# Designing a nanobody against a DUF6968 family protein

How can a binder grip a surface that offers few charged side chains? This site on a DUF6968 family protein from Luteibacter pairs a helical patch with a loop rich in glycine and proline. Much of what it presents is backbone, interspersed with hydrophobic groups and an adjacent arginine and aspartate.

Target sequence: MDNLMELGRVIASRSFESERGSIELLIGLPRPYDDGTDYFCPFQLRGIGDEKVRSAGGVDALQALILGIDRAAMYLSGTPEVRDGRLTFLGNLGIGFGPPTP

Starting nanobody (VHH) sequence: QVQLVESGGGLVQAGGSLRLACIASGRTFSSYFMAWFRQAPGKEREFVAAISPSGASAYYGESVKGRFTISRDNAKNTVYLQMNRLKPEDTAVYFCAAVSPYYQFSPNNGADLFWGQGTQVTVSS

Predicted complex (target, then binder):
């Protein structure tokens, strides 16, 4: 449980621009849960929100990574910064990644 | 999928006003940037206006700034375009569009857009 609070080794990142400063998404290396059955992929947004490390789980490291990236996109897109149009990447609106739109 | 239906087009004299509406189906309306584009005969589709998912920020093409106002009502899944001081040059088919926040959006970038059928606006001189 509390290892979900640690980001661990960062394997990928993306920086965003905001009026209030830069925002950074960090994706951590997927790791097995302590019970050894499934994996989780930690991620963290810095410069926005509460900055807690969050995660998504999967049956293996690949699925956890895919679902972790998707959850990070869903969390970021729901923030006031994105919803208000105050967050950019490479000068454009929108975050540039996420699950297929429903 | 998102479906978009525009209304409010018609014939109006120069100097007049029209209000376009675009009703969206689907639960994702409030998550999308919404936009209006227009296309005059023989011309490429031109960006008119866009509005952020919450409605807090609006963006306008230079030719319509100060005359057009975009707004949205997320409870009614509707985006509006108030067009004032209309000119013959505003004659076009106006299209409503929706842009996912997962996609990068700038004026004239249309890769991940859902489009309506369009509504004709004709401004007589």
């Amino acid at each position: 449980m509390d290892n979900l609070m640690e980001l661990g080794r960062v394997i990928a990142s993306r920086s965003f621009e905001s009026e209030r400063g830069s925002i950074e998404l960090l994706i951590g290396l997927p790791r097995p849960y302590d019970d050894g059955t499934d994996y989780f992929c930690p991620f963290q947004l810095r410069g926005i929100g509460d900055e807690k490390v969050r995660s998504a789980g999967g049956v293996d490291a690949l699925q956890a990574l895919i679902l972790g990236i998707d959850r990070a996109a869903m969390y970021l897109s729901g923030t006031p910064e994105v919803r208000d149009g105050r967050l950019t990447f490479l000068g454009n609106l929108g975050i540039g990644f996420g699950p297929p739109t429903p | 999928q998102v479906q978009l239906v525009e209304s409010g087009g018609g014939l109006v004299q120069a100097g007049g006003s029209l209000r376009l509406a675009c009703i969206a189906s689907g639960r994702t309306f409030s998550s999308y940037f919404m936009a209006w584009f227009r296309q005059a005969p023989g011309k490429e589709r031109e960006f008119v206006a866009a509005i952020s998912p919450s409605g807090a920020s609006a963006y306008y093409g230079e030719s319509v700034k100060g005359r057009f106002t975009i707004s949205r009502d997320n409870a009614k899944n509707t985006v509006y375009l108030q067009m004032n001081r209309l000119k013959p040059e505003d004659t076009a088919v106006y299209f409503c569009a929706a842009v996912s926040p997962y996609y990068q959006f700038s004026p004239n970038n249309g890769a991940d857009l859902f489009w309506g059928q369009g509504t004709q606006v004709t401004v007589s001189s």

All structures and binding changes described here are computed predictions, not experimental observations. Numbering runs sequentially along each chain and follows no antibody scheme. Target residues are always labelled as such, and all others belong to the nanobody. Each variant is built on and compared with the template, meaning the best design so far.

At the start, the nanobody's three binding loops share the site. CDR1 reaches target R83, G85 and L93, CDR2 gathers around target R83 to G85, and CDR3 follows the target loop from F89 to T101 while touching the nearby helix.

1. Problem: What does Y32H/P101M/F105V do in CDR1 and CDR3? Solution: Computed binding goes down sharply. In the template, Y32 grazes target T101 and P102, P101 rests on target S77 and makes a backbone hydrogen bond to target I95, and F105 lies against target L93. The variant cannot be placed reliably. Losing proline's rigidity may disturb CDR3, but the three mutations cannot be judged separately.

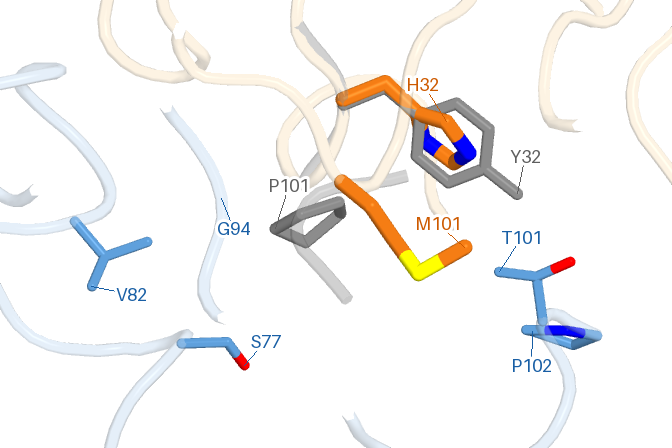
P101M and Y32H are overlaid on the template's pose near target S77, G94 and T101, with old side chains gray, new ones orange and target residues blue. Dashes in these pictures mark polar contacts in a single prediction; a bond that most other predictions lack is treated as absent in the text.

2. Problem: How does S31N/P53L/S106N, with a mutation in each CDR, compare? Solution: It ranks higher and becomes the template. L53 keeps proline's packing against target R83 and adds a backbone hydrogen bond to it, plausibly because leucine has the amide NH that proline lacks. N106 packs and hydrogen-bonds with target N92, which serine only brushes, while position 31 stays in marginal contact with target R83. F33 loses its packing on target G85, as does Y102 on target S77. The gain belongs to the set as a whole.

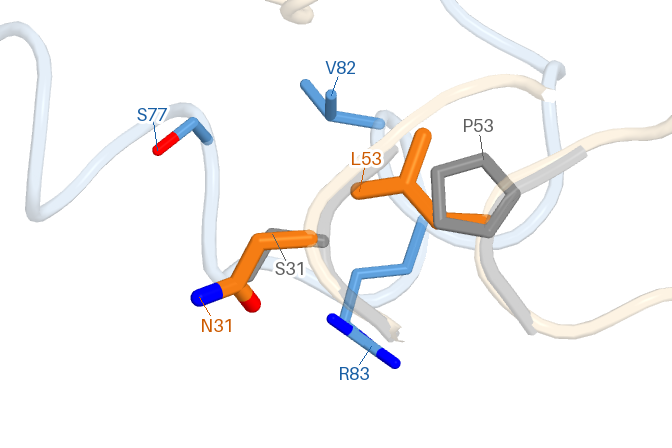
P53L and S31N are shown with target S77, V82 and R83.

3. Problem: What follows from S30I/S52R/F114Y, again spanning all three CDRs? Solution: The calculation strongly disfavors it. In the template, the S30 backbone hydrogen-bonds to target R83, S52 to the backbone of target D84, and F114 leans on target T101. No dependable pose emerges for the variant. Arginine may be too large for the space at 52, although the other mutations could contribute.

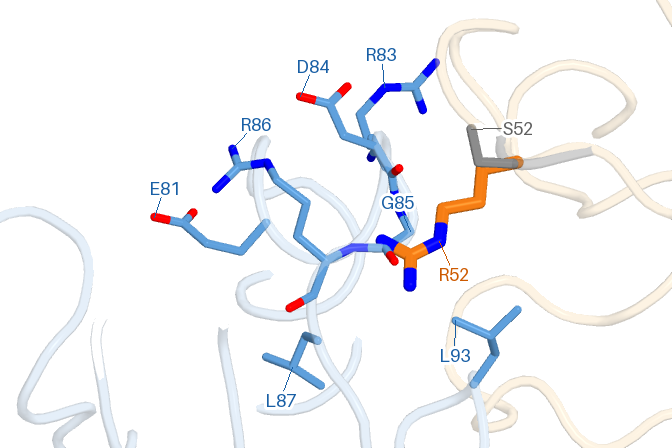
S52R is overlaid on the template's pose among target R83, D84, G85 and L93.

4. Problem: What does S52N do alone in CDR2? Solution: The modelled interaction gets much weaker. Serine sits against target D84 and hydrogen-bonds to its backbone, whereas the asparagine variant has no trustworthy placement. Asparagine is also polar, so the likely requirement is serine's small size or its particular geometry.

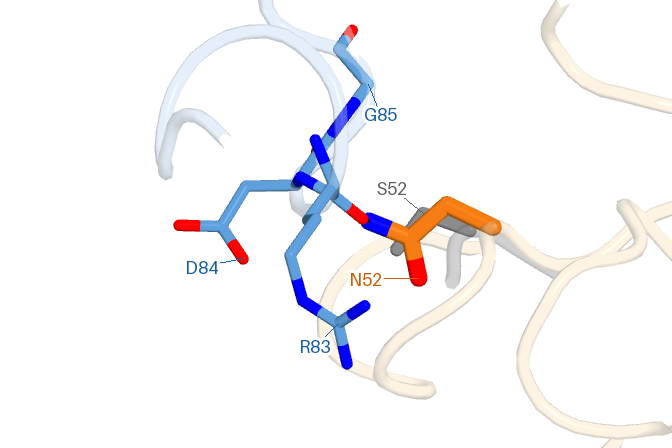
S52N is shown beside target R83, D84 and G85.

5. Problem: How does Y102W fare in CDR3? Solution: It ranks lower. Tryptophan preserves the backbone hydrogen bonds to target G96 and F97 and the packing on target A73, G98 and P99. It gains a hydrogen bond to target S77 but gives up packing on target I95 and F97. The larger ring seems to fit this nonpolar patch less well, at a cost the new bond does not repay.

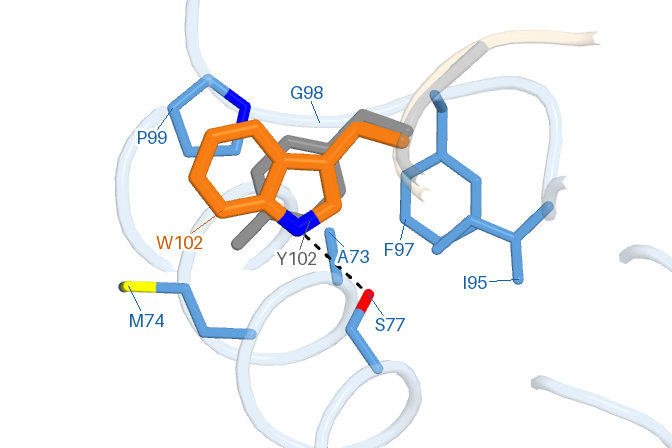
Y102W is shown with target A73, S77, I95, F97 and P99.

6. Problem: What is the effect of L113F in CDR3? Solution: The predicted effect is positive, and this variant becomes the template. Neither side chain makes lasting contact with the target, though Q104 gains a hydrogen bond to the backbone of target F89. Phenylalanine may help position CDR3 from behind, but no direct contact explains the result.

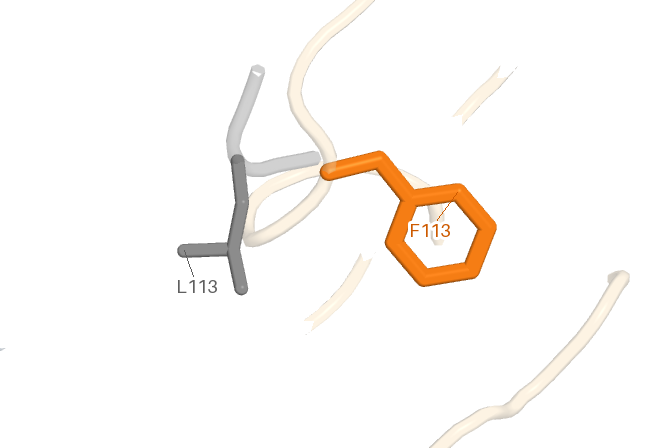
L113F is shown with no target residue close enough to be drawn.

7. Problem: What happens with F105L in CDR3? Solution: Computed binding is essentially unchanged, and the template stays. Both residues pair their backbone with that of target L93. Leucine adds packing there, which F105 no longer shows in this template, while S54 loses packing on target R83. The shared backbone bond may matter more than the aromatic ring.

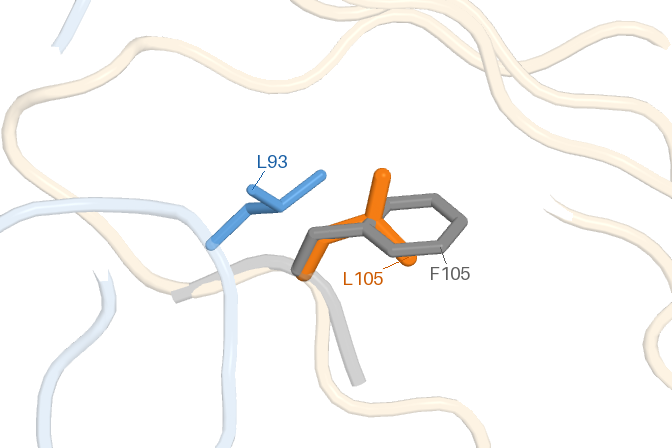
F105L is shown next to target L93.

8. Problem: How does the CDR3 set Y102K/Y103F/F105W compare? Solution: It ranks far lower. K102 keeps the backbone bonds and contact with target G98 and adds a hydrogen bond to the backbone of target P99, but loses tyrosine's packing on target A73, M74, F97 and P99. Position 103 remains peripheral, and W105 adds packing on target L93. F33, Q104 and F114 also lose contacts. Removing the ring at 102 is a plausible cause, though it is not tested alone.

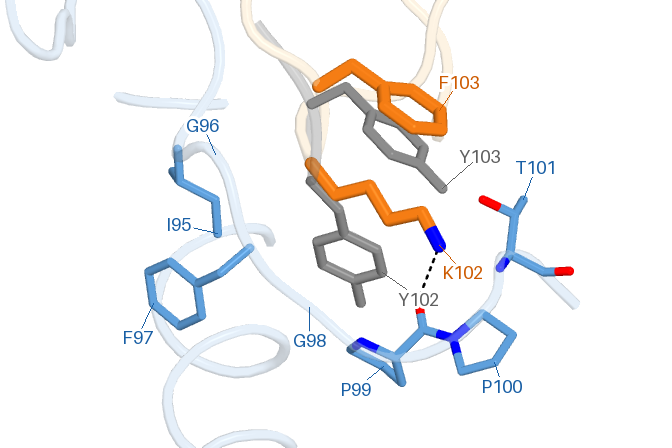
Y102K and Y103F are shown along the target stretch from I95 to T101.

9. Problem: What does Y32M/F33S/L53S do in CDR1 and CDR2? Solution: The predicted effect is strongly negative. The template sets Y32 against target T101, F33 against target L93 and G94, and L53 against target R83. Serines would offer much less nonpolar surface for such packing, but the variant's pose is too uncertain to show which loss matters.

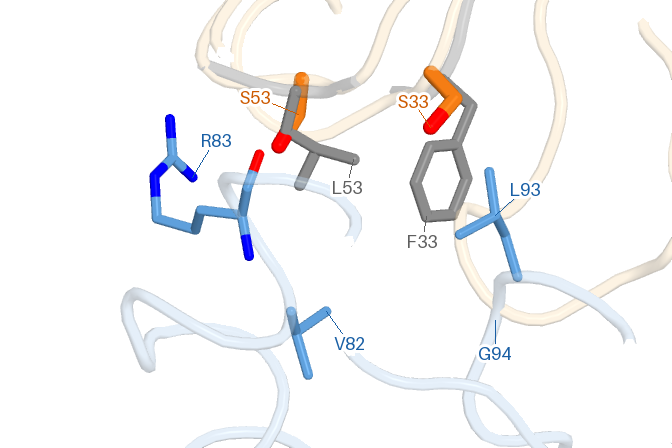
L53S and F33S are overlaid on the template's pose near target V82, R83, L93 and G94.

10. Problem: What comes of S52L/Y59W/Y103E in CDR2 and CDR3? Solution: Computed binding drops steeply, with no reliable pose. The mutations remove the hydroxyls with which S52 and Y59 reach the backbone of target D84 and G85. They also put a charge where Y103 skims the largely nonpolar target loop. The result agrees with S52N, without isolating position 52.

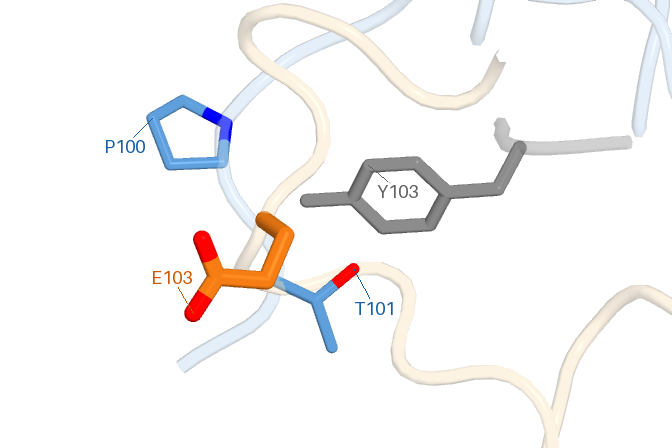
Y103E is overlaid on the template's pose beside target P100 and T101.

11. Problem: How does L53K/Y102F/N106L fare in CDR2 and CDR3? Solution: It is heavily disfavored by the calculation, and its placement is unresolved. Lysine brings a positive charge to where L53 meets target R83, which may cause repulsion. Phenylalanine removes the hydroxyl from the ring lying on target F97 to P99, while N106 has no persistent contact left in this template. Whether Y102F alone is tolerated remains open.

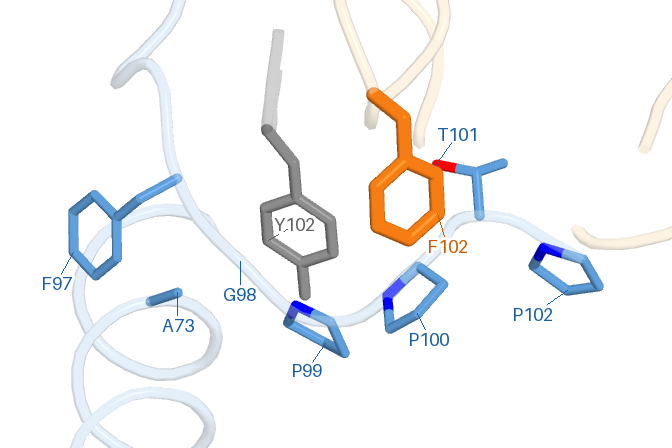
Y102F is overlaid on the template's pose with target A73, F97, G98 and P99.

12. Problem: What is the effect of Y59S in CDR2? Solution: The variant ranks about level, so the template keeps Y59. Tyrosine hydrogen-bonds to the backbone of target G85 and touches target L93, while serine holds neither contact. S52 also loses its bond to the backbone of target D84. These contacts apparently add little net benefit, a reminder that a visible interaction need not be an important one.

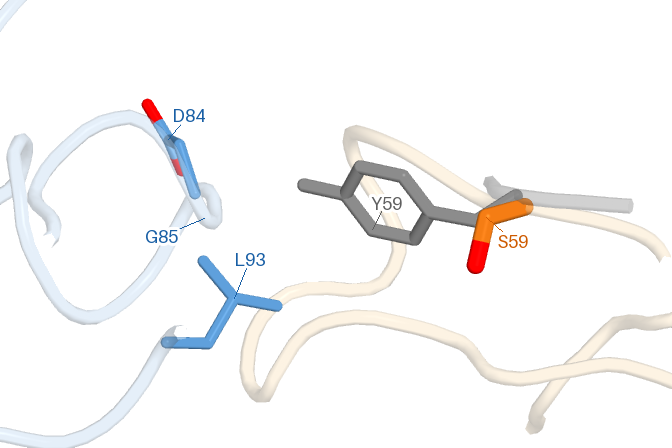
Y59S is shown with target D84, G85 and L93.

13. Problem: What happens with S54A in CDR2? Solution: The modelled interaction becomes far weaker. Alanine retains the main-chain pairing with target R83 but loses serine's packing there, along with its side-chain hydrogen bonds to target D84 and the target R83 backbone. The S52 bond to target D84 also goes, although Y102 regains contact with target S77. The S54 hydroxyl appears to anchor this turn.

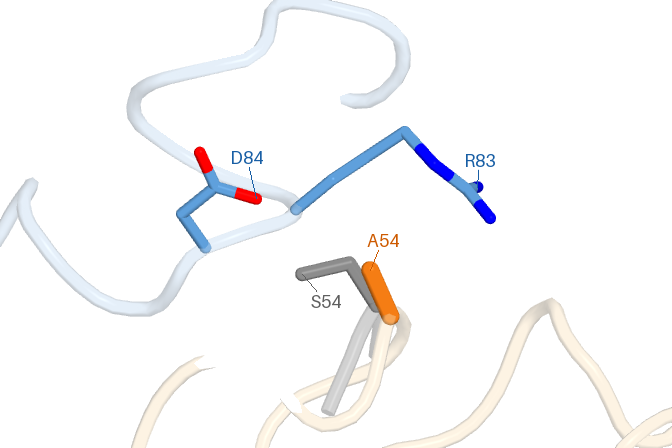
S54A is shown beside target R83 and D84.

14. Problem: What does S54V do at the same position? Solution: Computed binding goes down by a large margin. Valine keeps the main-chain bond and packs against target R83 and D84, but cannot supply the hydroxyl's bonds. Y102 again gains target S77, while S52 loses its hydrogen bond and F33 its contact with target G94. Together with S54A, this suggests that packing cannot replace hydrogen bonding here.

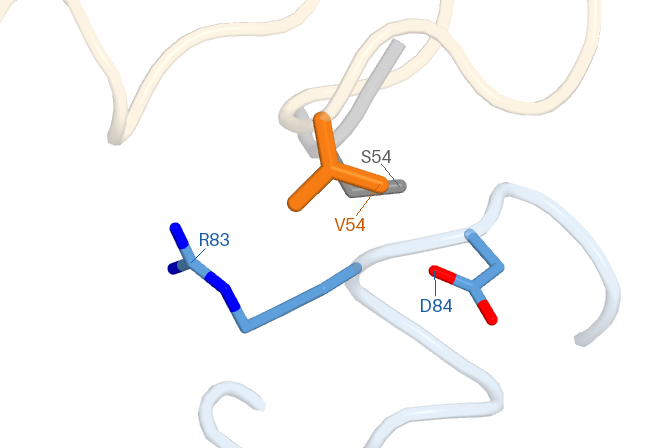
S54V is shown beside target R83 and D84.

15. Problem: How does S52R/S57H/Y102I compare in CDR2 and CDR3? Solution: It ranks much lower, and no credible complex is predicted. Bulky residues replace serines that hydrogen-bond to the backbone of target D84, and a branched chain replaces the ring spanning target A73, M74 and F97 to P99. Crowding in CDR2, poorer packing in CDR3 or both could be responsible.

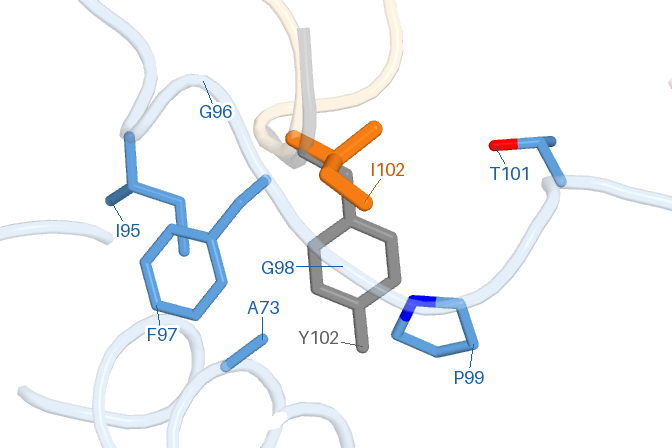
Y102I is overlaid on the template's pose near target A73 and I95 to P99.

16. Problem: What follows from L53I in CDR2? Solution: The modelled interaction gets stronger, and the variant becomes the template. Like leucine, isoleucine packs against target R83 and pairs with its backbone, while Y102 regains packing on target S77. Branching closer to the backbone may steady the turn, but the unchanged local contacts do not explain the gain.

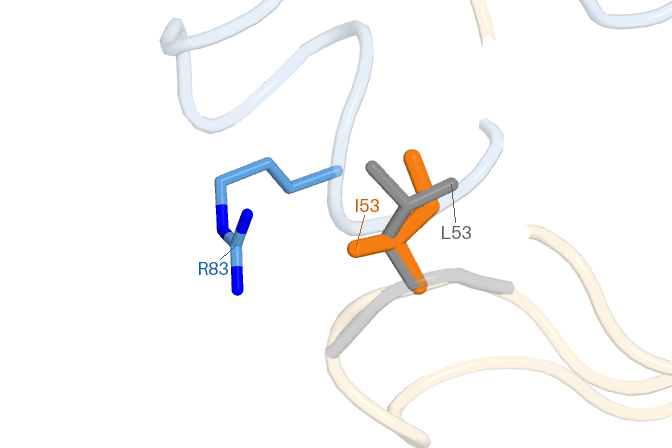
L53I is shown against target R83.

The best design overall carries S31N/P53I/S106N/L113F. It ranks far higher than the starting nanobody, and its interface is predicted with confidence.

Final sequence: QVQLVESGGGLVQAGGSLRLACIASGRTFSNYFMAWFRQAPGKEREFVAAISISGASAYYGESVKGRFTISRDNAKNTVYLQMNRLKPEDTAVYFCAAVSPYYQFNPNNGADFFWGQGTQVTVSS

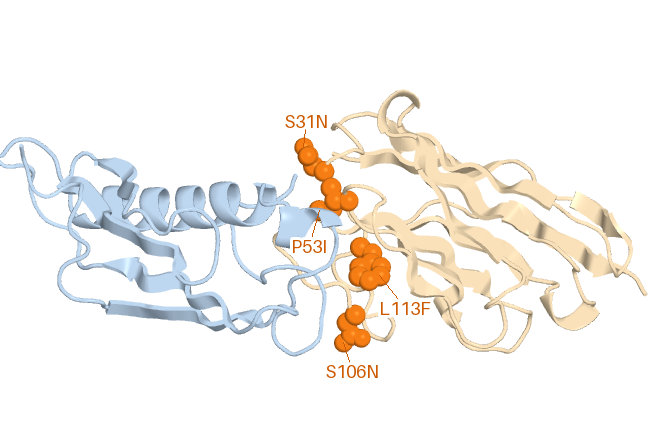
The final complex is shown with the target pale blue, the nanobody pale orange and the side chains that differ from the start as orange spheres.

The predictions favor a binder that holds two regions of this target, largely through their backbone. At target R83 and D84, they favor a small serine at 52, a serine hydroxyl at 54, and between them a hydrophobic residue with a free backbone NH, with isoleucine ranking above leucine. N31 also hydrogen-bonds to target R83 in the final model, though its contribution, like that of N106, is never isolated.

Along the target loop, the favored designs pair the backbones of P101, Y102 and F105 with target L93 and I95 to F97, supported by Q104. Tyrosine is the best residue tried at 102, where its ring bridges loop and helix. Phenylalanine is preferred to leucine at 113 despite lying outside the interface, while 59 tolerates serine and 105 tolerates leucine. The predictions argue against enlarging 52, removing the hydroxyl at 54 or placing tryptophan at 102. Less certainly, because the evidence comes from combined mutations, they also argue against stripping the aromatic rings from 33 and 102.